# An antibody Fv against a bacterial cyclic nucleotide-binding domain

## The starting interface

The starting design was an antibody Fv modelled across the strands and helices of a bacterial protein containing a cyclic nucleotide-binding domain. All structures and outcomes here are computed predictions that no experiment has checked.

Target sequence: METGALGKVYQDGEIIVRQGEVGNAMYVIQAGKAEVVEEVNGKSVPLAVLGENDFFGEMALFENQVRSATVRALGAVRVLTVDKKTLLRRIQQDPTLAFRMLEHLCRRVRKLDTELGRIKTAQ

Starting design: VH: QVKLVQSGAEVKKPGASVKVSCKASGYTFSYYYFAWVRQAPGQGLEWIGEINRSTGYTNYAQKFQGRATMTADTSTSTVYMELSSLRSEDTAVYYCARENILLPGALVWGQGTTVTVSS VL: DIQMTQSPSSLSASVGDRVTITCQASQDIDYELNWYQQKPGKAPKLLIYYAEWLQSGVPSRFSGSGSGTDYTFTISSLQPEDIATYYCQQFWELPYTFGGGTKVEIK

Here is the predicted structure of the unmutated complex.
């Protein structure tokens, strides 16, 4: 793992965010990968693989207080934890941070739209 | 390893400008600021400003507003700080440092660039 | 700007002594404070972030505490290699100001 970086390192398989738990923090992947998994009817459904610069847990900041999915490490991953107050203050200090986050979310939505289209045309 | 390598020492006359470079290598994460901090001989640390390398957004301490200009060249992984209208009290070691945008703390520092302003 | 009042400006102590340095912010900074160590001719080194979290690889004799406006940095047992100047820095609001520094020497 890179020296000279802040953040917590999670080892392979460690849970970073657990579905159904209350949280008031967002997370940003600084290095490595994490897997987003939804528990449906006792079965784990992989939703996405997140990498460097991806963030997760943002829903607790904007909508509800309950985590919508589980996020766990895929190999070693370094993750920054940011609470809502800190995020809002940093955005006020540098508004381009919000623009970068929006760009990232837009890319994620486009990726999901593409996959949905493939699923629909295969049925 | 992440390394910050700064340009060499500068000697300038009052009224001139100086441009210090800081080349950053060994990382791809985009949520970093590069801060500039100076230290006059025998004095403490003074924060000048910061630049978001990814977006070019800058923040300056009021004291340096209008005199300091920070820029980034993403193609060479280099950030720059230019200080204009130099005075003798600008004589200092100028450091670049990498800070996390979300949790500022400078773990990685350049070696420093000595700028001497004398007649 | 947030003013950081660091004290003392210098101190001299014996090996093994407990050393305490304080920083007072001109307003509440809610733990958003770093402590740096700087040896002569070298760049500063981050020891403690968020007032109390020890950076990886930093000896456990270093610690930080405090809240609100008042923060404390402690060396539990001074060692010869701890001769340096120590700085606090707030990162609550721009500009991220430093304290004036505390020069630590061995008697």
């Amino acid at each position: 793992m890179e020296t000279g970086a802040l953040g917590k390192v999670y080892q392979d398989g460690e849970i970073i965010v657990r579905q159904g738990e209350v949280g008031n923090a967002m997370y940003v992947i600084q290095a490595g990968k994490a897997e987003v998994v939804e528990e449906v009817n006792g079965k784990s459904v992989p939703l996405a693989v997140l990498g460097e610069n991806d963030f997760f847990g943002e829903m607790a900041l904007f909508e509800n207080q309950v985590r919508s999915a589980t996020v766990r490490a895929l190999g070693a991953v370094r993750v920054l934890t940011v609470d809502k107050k800190t995020l809002l203050r940093r955005i006020q200090q540098d508004p381009t941070l919000a623009f970068r986050m929006l760009e990232h979310l837009c890319r994620r939505v486009r990726k999901l739209d593409t996959e949905l289209g493939r699923i629909k045309t295969a049925q | 390893q992440v390394k910050l390598v700064q340009s060499g020492a500068e000697v300038k006359k009052p009224g001139a400008s100086v441009k210090v470079s800081c080349k950053a290598s060994g990382y791809t994460f985009s949520y970093y600021y590069f801060a500039w901090v100076r230290q006059a001989p025998g004095q403490g640390l003074e924060w000048i400003g910061e630049i978001n390398r990814s977006t070019g957004y800058t923040n300056y301490a009021q004291k340096f507003q209008g005199r300091a200009t920070m820029t980034a060249d993403t193609s060479t992984s280099t950030v720059y700080m230019e200080l204009s209208s130099l005075r003798s009290e600008d004589t200092a070691v100028y450091y670049c440092a990498r800070e996390n945008i979300l949790l500022p703390g400078a773990l990685v520092w350049g070696q420093g660039t000595t700028v001497t302003v004398s007649s | 700007d947030i003013q950081m009042t660091q004290s003392p400006s210098s101190l001299s102590a014996s090996v093994g002594d407990r050393v305490t340095i304080t920083c007072q912010a001109s307003q509440d900074i809610d733990y958003e404070l770093n402590w740096y160590q700087q040896k002569p001719g070298k760049a500063p080194k981050l020891l403690i972030y968020y007032a109390e979290w020890l950076q990886s690889g930093v000896p456990s004799r270093f610690s930080g505490s405090g809240s609100g406006t008042d923060y404390t940095f402690t060396i539990s047992s001074l060692q010869p290699e701890d001769i340096a100047t120590y700085y606090c820095q707030q990162f609550w609001e721009l500009p991220y100001t430093f304290g004036g520094g505390t020069k630590v020497e061995i008697k």

The prefixes H: and L: mark the antibody's heavy and light chains, and unprefixed residues belong to the target. Numbering runs sequentially along each chain.

CDR-H1 lay against strand residues V28, Q30 and N53, while CDR-H2 met D94, P95 and T96. CDR-H3 covered hydrophobic side chains including L6, V82 and L97, and the light chain faced R89, R90 and Q93 on a helix. Each variant was compared with the working design, the best found up to that point.

## The heavy-chain loops and neighbouring CDR-L3

The variant H:Y33W/H:S54T/H:G105N was far less likely to bind, by the model. H:Y33 had packed against D94 and hydrogen-bonded to it, whereas H:S54 only grazed R100 and H:G105 only grazed L6. Tryptophan lacks tyrosine's hydroxyl, and all three replacements add bulk. The model could not place the variant reliably, however, and no single mutation could be blamed.

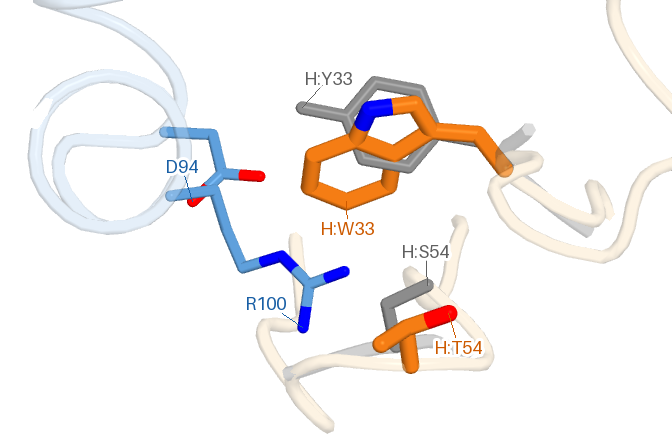
H:Y33W and H:S54T laid onto the earlier pose near D94 and R100, with old side chains gray, new ones orange and target residues blue. Throughout, dashed lines are the polar contacts of just the one model drawn; some don't hold up in repeat predictions, and the text doesn't count them.

H:F29K was predicted to bind more weakly. The phenylalanine had rested on V28, Q30, N53 and L80, with a backbone hydrogen bond to E52. Lysine made no lasting contact, and neighbouring H:T28 and H:S30 lost hydrogen bonds too. A flexible, charged chain was probably a poor substitute for a ring on this partly hydrophobic surface.

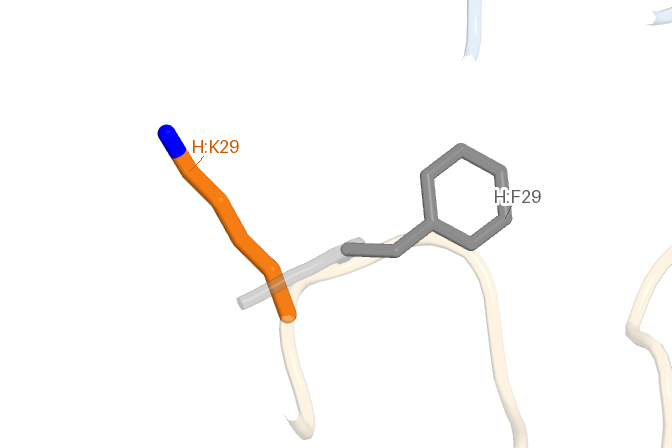
H:F29K, with the old binder laid onto the new pose and no target residue close enough to draw.

L:F91W left predicted binding about the same. The old ring had brushed R90, and the new one brushed R89. R90 gained partners in H:E50 and L:Y96 while H:F29 lost some contacts, so gains and losses may have balanced. The mutation was not kept.

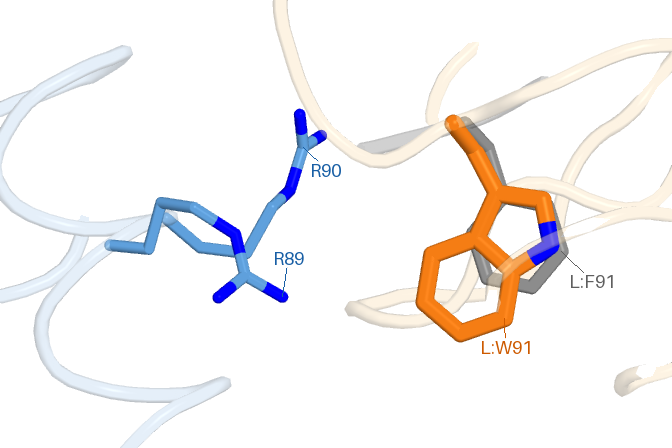
L:F91W beside R89 and R90.

H:T55E made a much poorer predicted binder. Threonine had hydrogen-bonded to T96 and packed against T96 and R100, and with glutamate no reliable pose emerged. An acid near R100 might look attractive, but the site seemed to need the close fit of a short polar side chain.

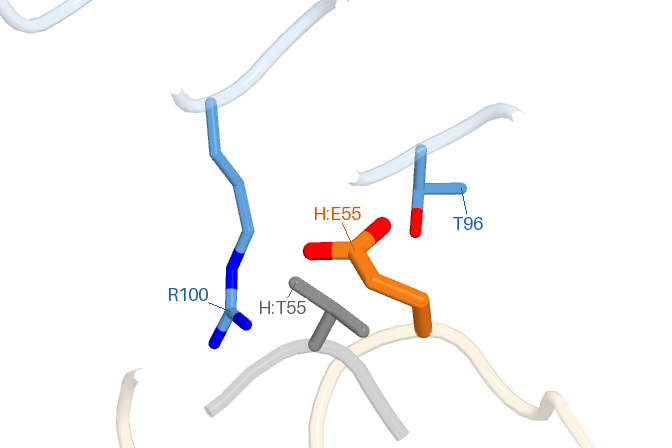
H:T55E with T96 and R100.

With H:L102V, the antibody was predicted to bind more weakly. Leucine had touched both V28 and V82; the shorter valine kept only V82, and the pose shifted. Reach into this hydrophobic patch appeared to matter. The starting design remained the working design.

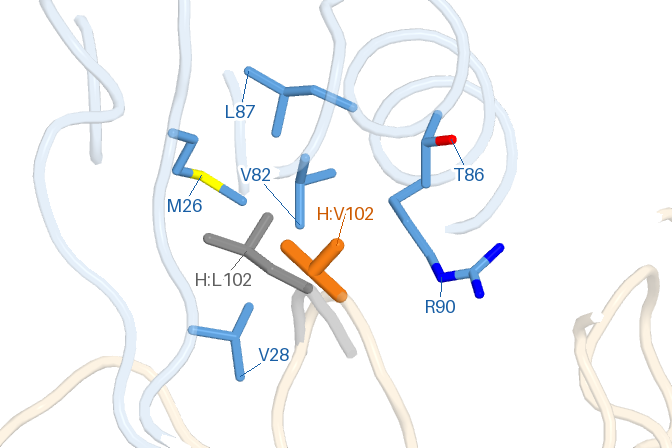
H:L102V among M26, V28, V82, T86, L87 and R90, with the old binder laid onto the new pose.

## CDR-L3 against the arginine-rich helix

L:W92N was predicted to bind more tightly and became the working design. Tryptophan had packed on R89 and made a backbone hydrogen bond to it. Asparagine gave up that packing, and its backbone bonded to Q93. Elsewhere, H:E50 formed a salt bridge with R90, and hydrogen bonds joined H:Y31 to R107 and H:N100 to Q30. The gain may have come from this wider adjustment more than from the asparagine side chain.

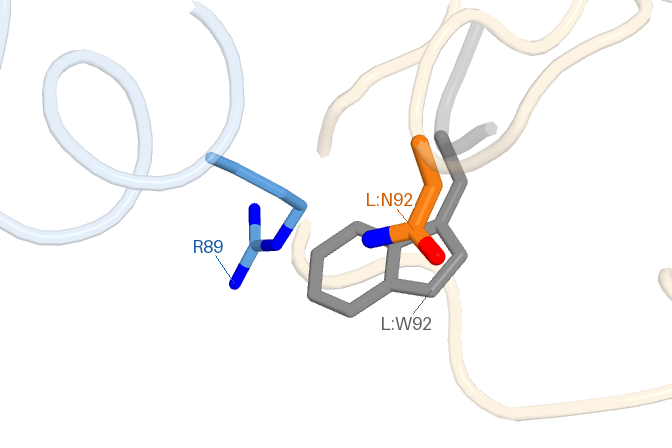
L:W92N beside R89.

L:N92Y was less likely to bind, by the model, and was dropped. Tyrosine restored packing on R89 but lost the backbone bond to Q93. The pose moved, and H:R98 lost its links to E2 and G4. In this background, a ring against R89 apparently did not make up for the disturbance.

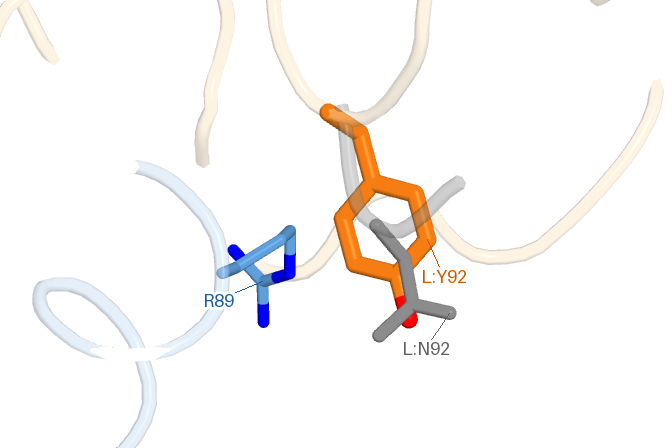
L:N92Y beside R89.

L:Y96R gave a better predicted binder and joined L:N92 in the working design. Tyrosine had hydrogen-bonded to R90 and Q93 and packed on Q93. Arginine kept a bond to Q93 but put a positive charge near R90, which would normally be unfavorable. Meanwhile R90 exchanged its salt bridge with H:E50 for one with L:E32, and gained packing and a backbone hydrogen bond from H:L102. Those new partners may have outweighed the repulsion, though the contacts did not settle the question.

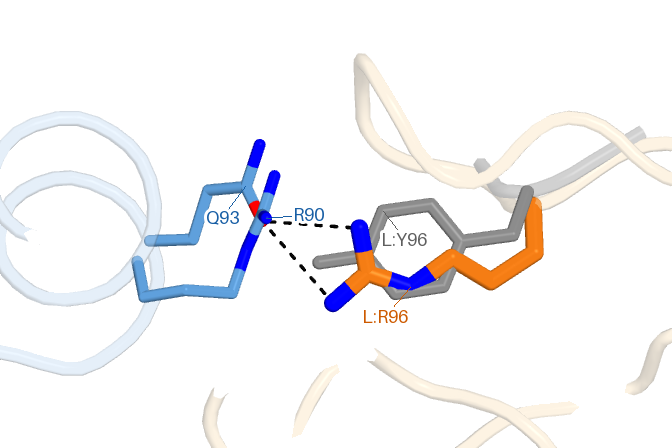
L:Y96R with R90 and Q93.

## CDR-H3 and the hydrophobic patch

H:L102F made little difference to predicted binding and was not adopted. Leucine had been packing on V82 and R90. Phenylalanine reached M26, V28, V82, L87, L97 and M101 while keeping the backbone bond to R90. The ring suited these nonpolar neighbours chemically, and the contacts did not explain why it brought no gain.

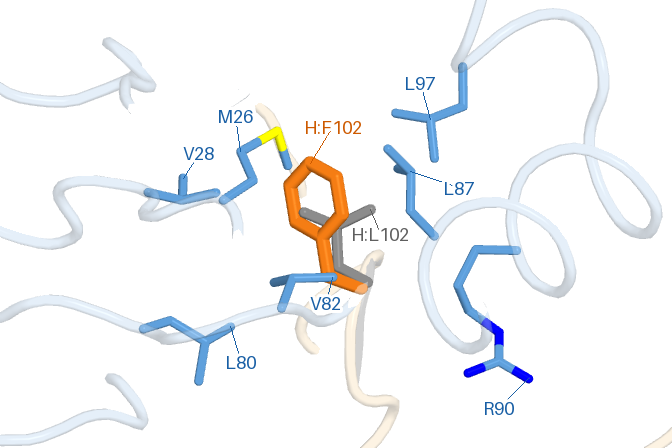
H:L102F among M26, V28, L80, V82, L87, R90 and L97.

The combination H:L102F/H:L107D/L:N92Y was predicted to bind more tightly, and all three mutations entered the working design. H:F102 again spread over the patch, touching M26, V28, V82, L87 and L97. H:L107 had packed on G4, A5 and L6, whereas aspartate touched only G4. L:Y92 packed on R89 and this time retained the backbone bond to Q93, although the one to R90 was lost.

Neither H:L102F nor L:N92Y had helped alone, but H:L107D was never tested separately, and L:N92Y had been tried before L:Y96R was present. The gain could therefore be assigned only to the combination in this background.

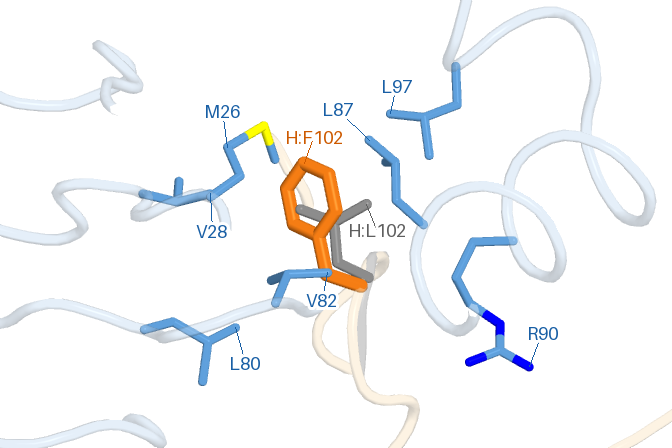
H:L102F in the combined variant, with M26, V28, L80, V82, L87, R90 and L97.

H:Y31G/H:L103I/H:P104L produced a poorer predicted binder and was set aside. Glycine abandoned the packing of H:Y31 on N53 and L97. H:I103 kept the contact with L80 and added L6, but H:L104 merely skimmed L6 where proline had packed on R90. Replacing tyrosine with glycine and removing a proline could also have loosened both loops. The individual effects could not be separated.

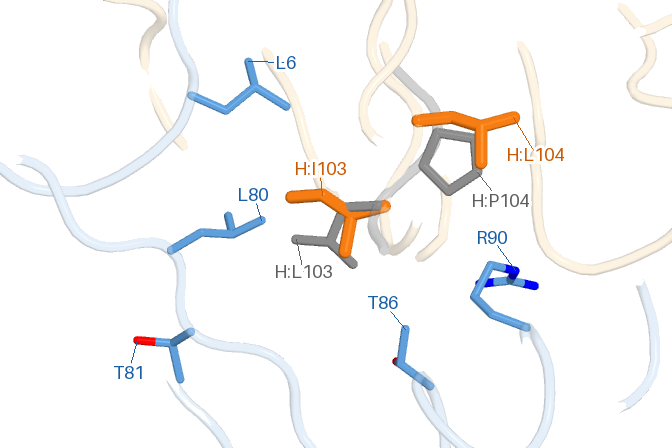
H:L103I and H:P104L near L6, L80, T81, T86 and R90.

The reversion H:F102L was predicted to bind far more weakly, so phenylalanine stayed. Leucine preserved the backbone bond to R90 but packed only on F55, giving up the ring's hold on M26, V28, V82, L87 and L97. This single mutation showed that the working design depended on H:F102, even though the same residue had been neutral earlier. Its value evidently varied with the surrounding sequence.

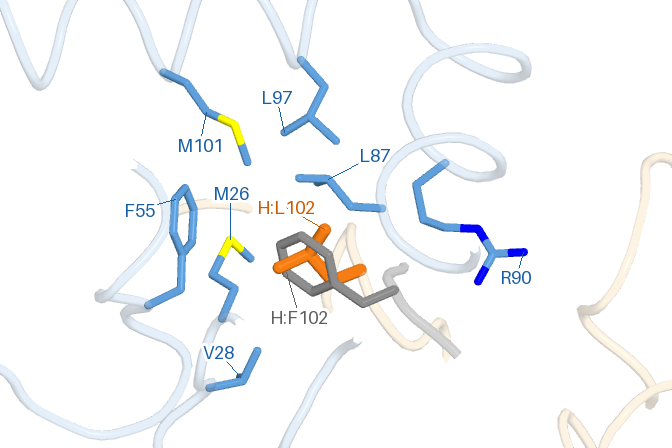
H:F102L among M26, V28, F55, L87, R90, L97 and M101.

## The edges of the interface

L:Y49R left the antibody much less likely to bind, by the model, and was rejected. This framework tyrosine had packed on L6 and hydrogen-bonded to the backbone of G7. Arginine held neither contact, the pose shifted, and several heavy-chain contacts disappeared. The tyrosine probably steadied the target's N-terminal loop by offering both a flat ring and a polar tip.

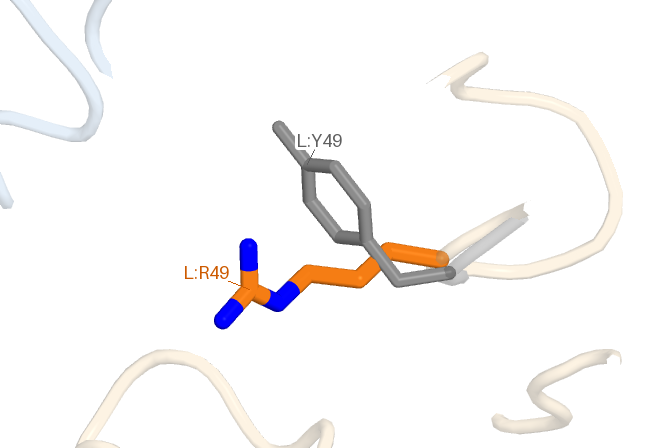
L:Y49R, with the old binder laid onto the new pose and no target residue near enough to show.

For H:Y32F/L:F91V/L:Y92L, predicted binding was essentially unchanged, and the mutations were not carried forward. H:Y32 had only lightly touched E2, A5 and Q30, and phenylalanine made no steady contact. L:V91 retained the backbone bond to R90, while L:L92 preserved both the packing on R89 and the backbone bond to Q93. Backbone bonds can survive a change of side chain, which may explain the tolerance.

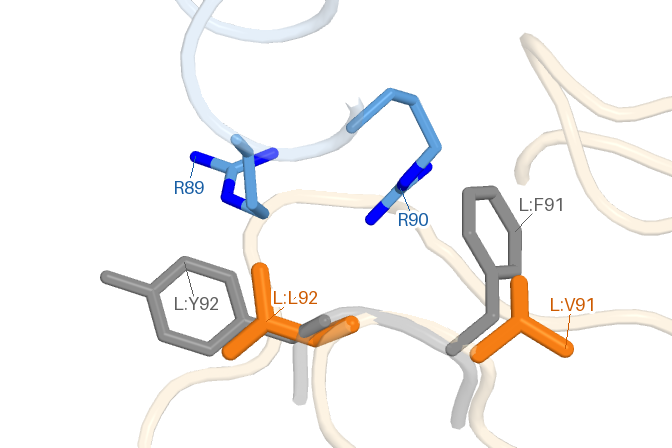
L:Y92L and L:F91V beside R89 and R90.

## What the target asks of a binder

The best design carried H:L102F/H:L107D/L:W92Y/L:Y96R relative to the start. It was a far better predicted binder, with a confidently modelled interface.

Final design: VH: QVKLVQSGAEVKKPGASVKVSCKASGYTFSYYYFAWVRQAPGQGLEWIGEINRSTGYTNYAQKFQGRATMTADTSTSTVYMELSSLRSEDTAVYYCARENIFLPGADVWGQGTTVTVSS VL: DIQMTQSPSSLSASVGDRVTITCQASQDIDYELNWYQQKPGKAPKLLIYYAEWLQSGVPSRFSGSGSGTDYTFTISSLQPEDIATYYCQQFYELPRTFGGGTKVEIK

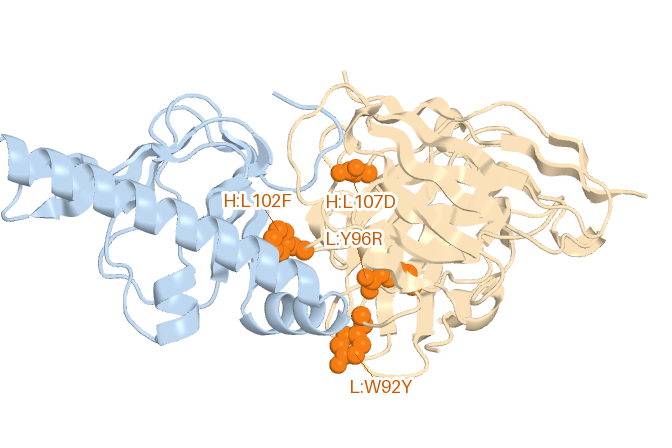
The whole final complex, with the target pale blue, the binder pale orange and side chains that differ from the start as orange spheres.

The predictions favored a large hydrophobic side chain at H:102, facing M26, V28, V82, L87 and L97. Phenylalanine served best in the final background, though it had not helped alone. Around that centre, they favored keeping the ring of H:F29 on the strands, the short polar H:T55 against T96, and L:Y49 against L6 and G7. H:Y31, H:Y33 and H:P104 also looked worth keeping, but were changed only in groups.

Along the helix, the favored arrangement paired the acidic L:D30 and L:E32 with K85, R89 and R90, and used backbone hydrogen bonds from L:91 and L:92 to R90 and Q93. Those two positions accepted varied side chains, with L:92 sensitive to context. Arginine was preferred to tyrosine at L:96 despite nearby R90, so charge alone was an unreliable guide. The predictions argued against shortening the side chain at H:102, and against putting long, charged side chains in place of the close-fitting residues at H:29, H:55 and L:49.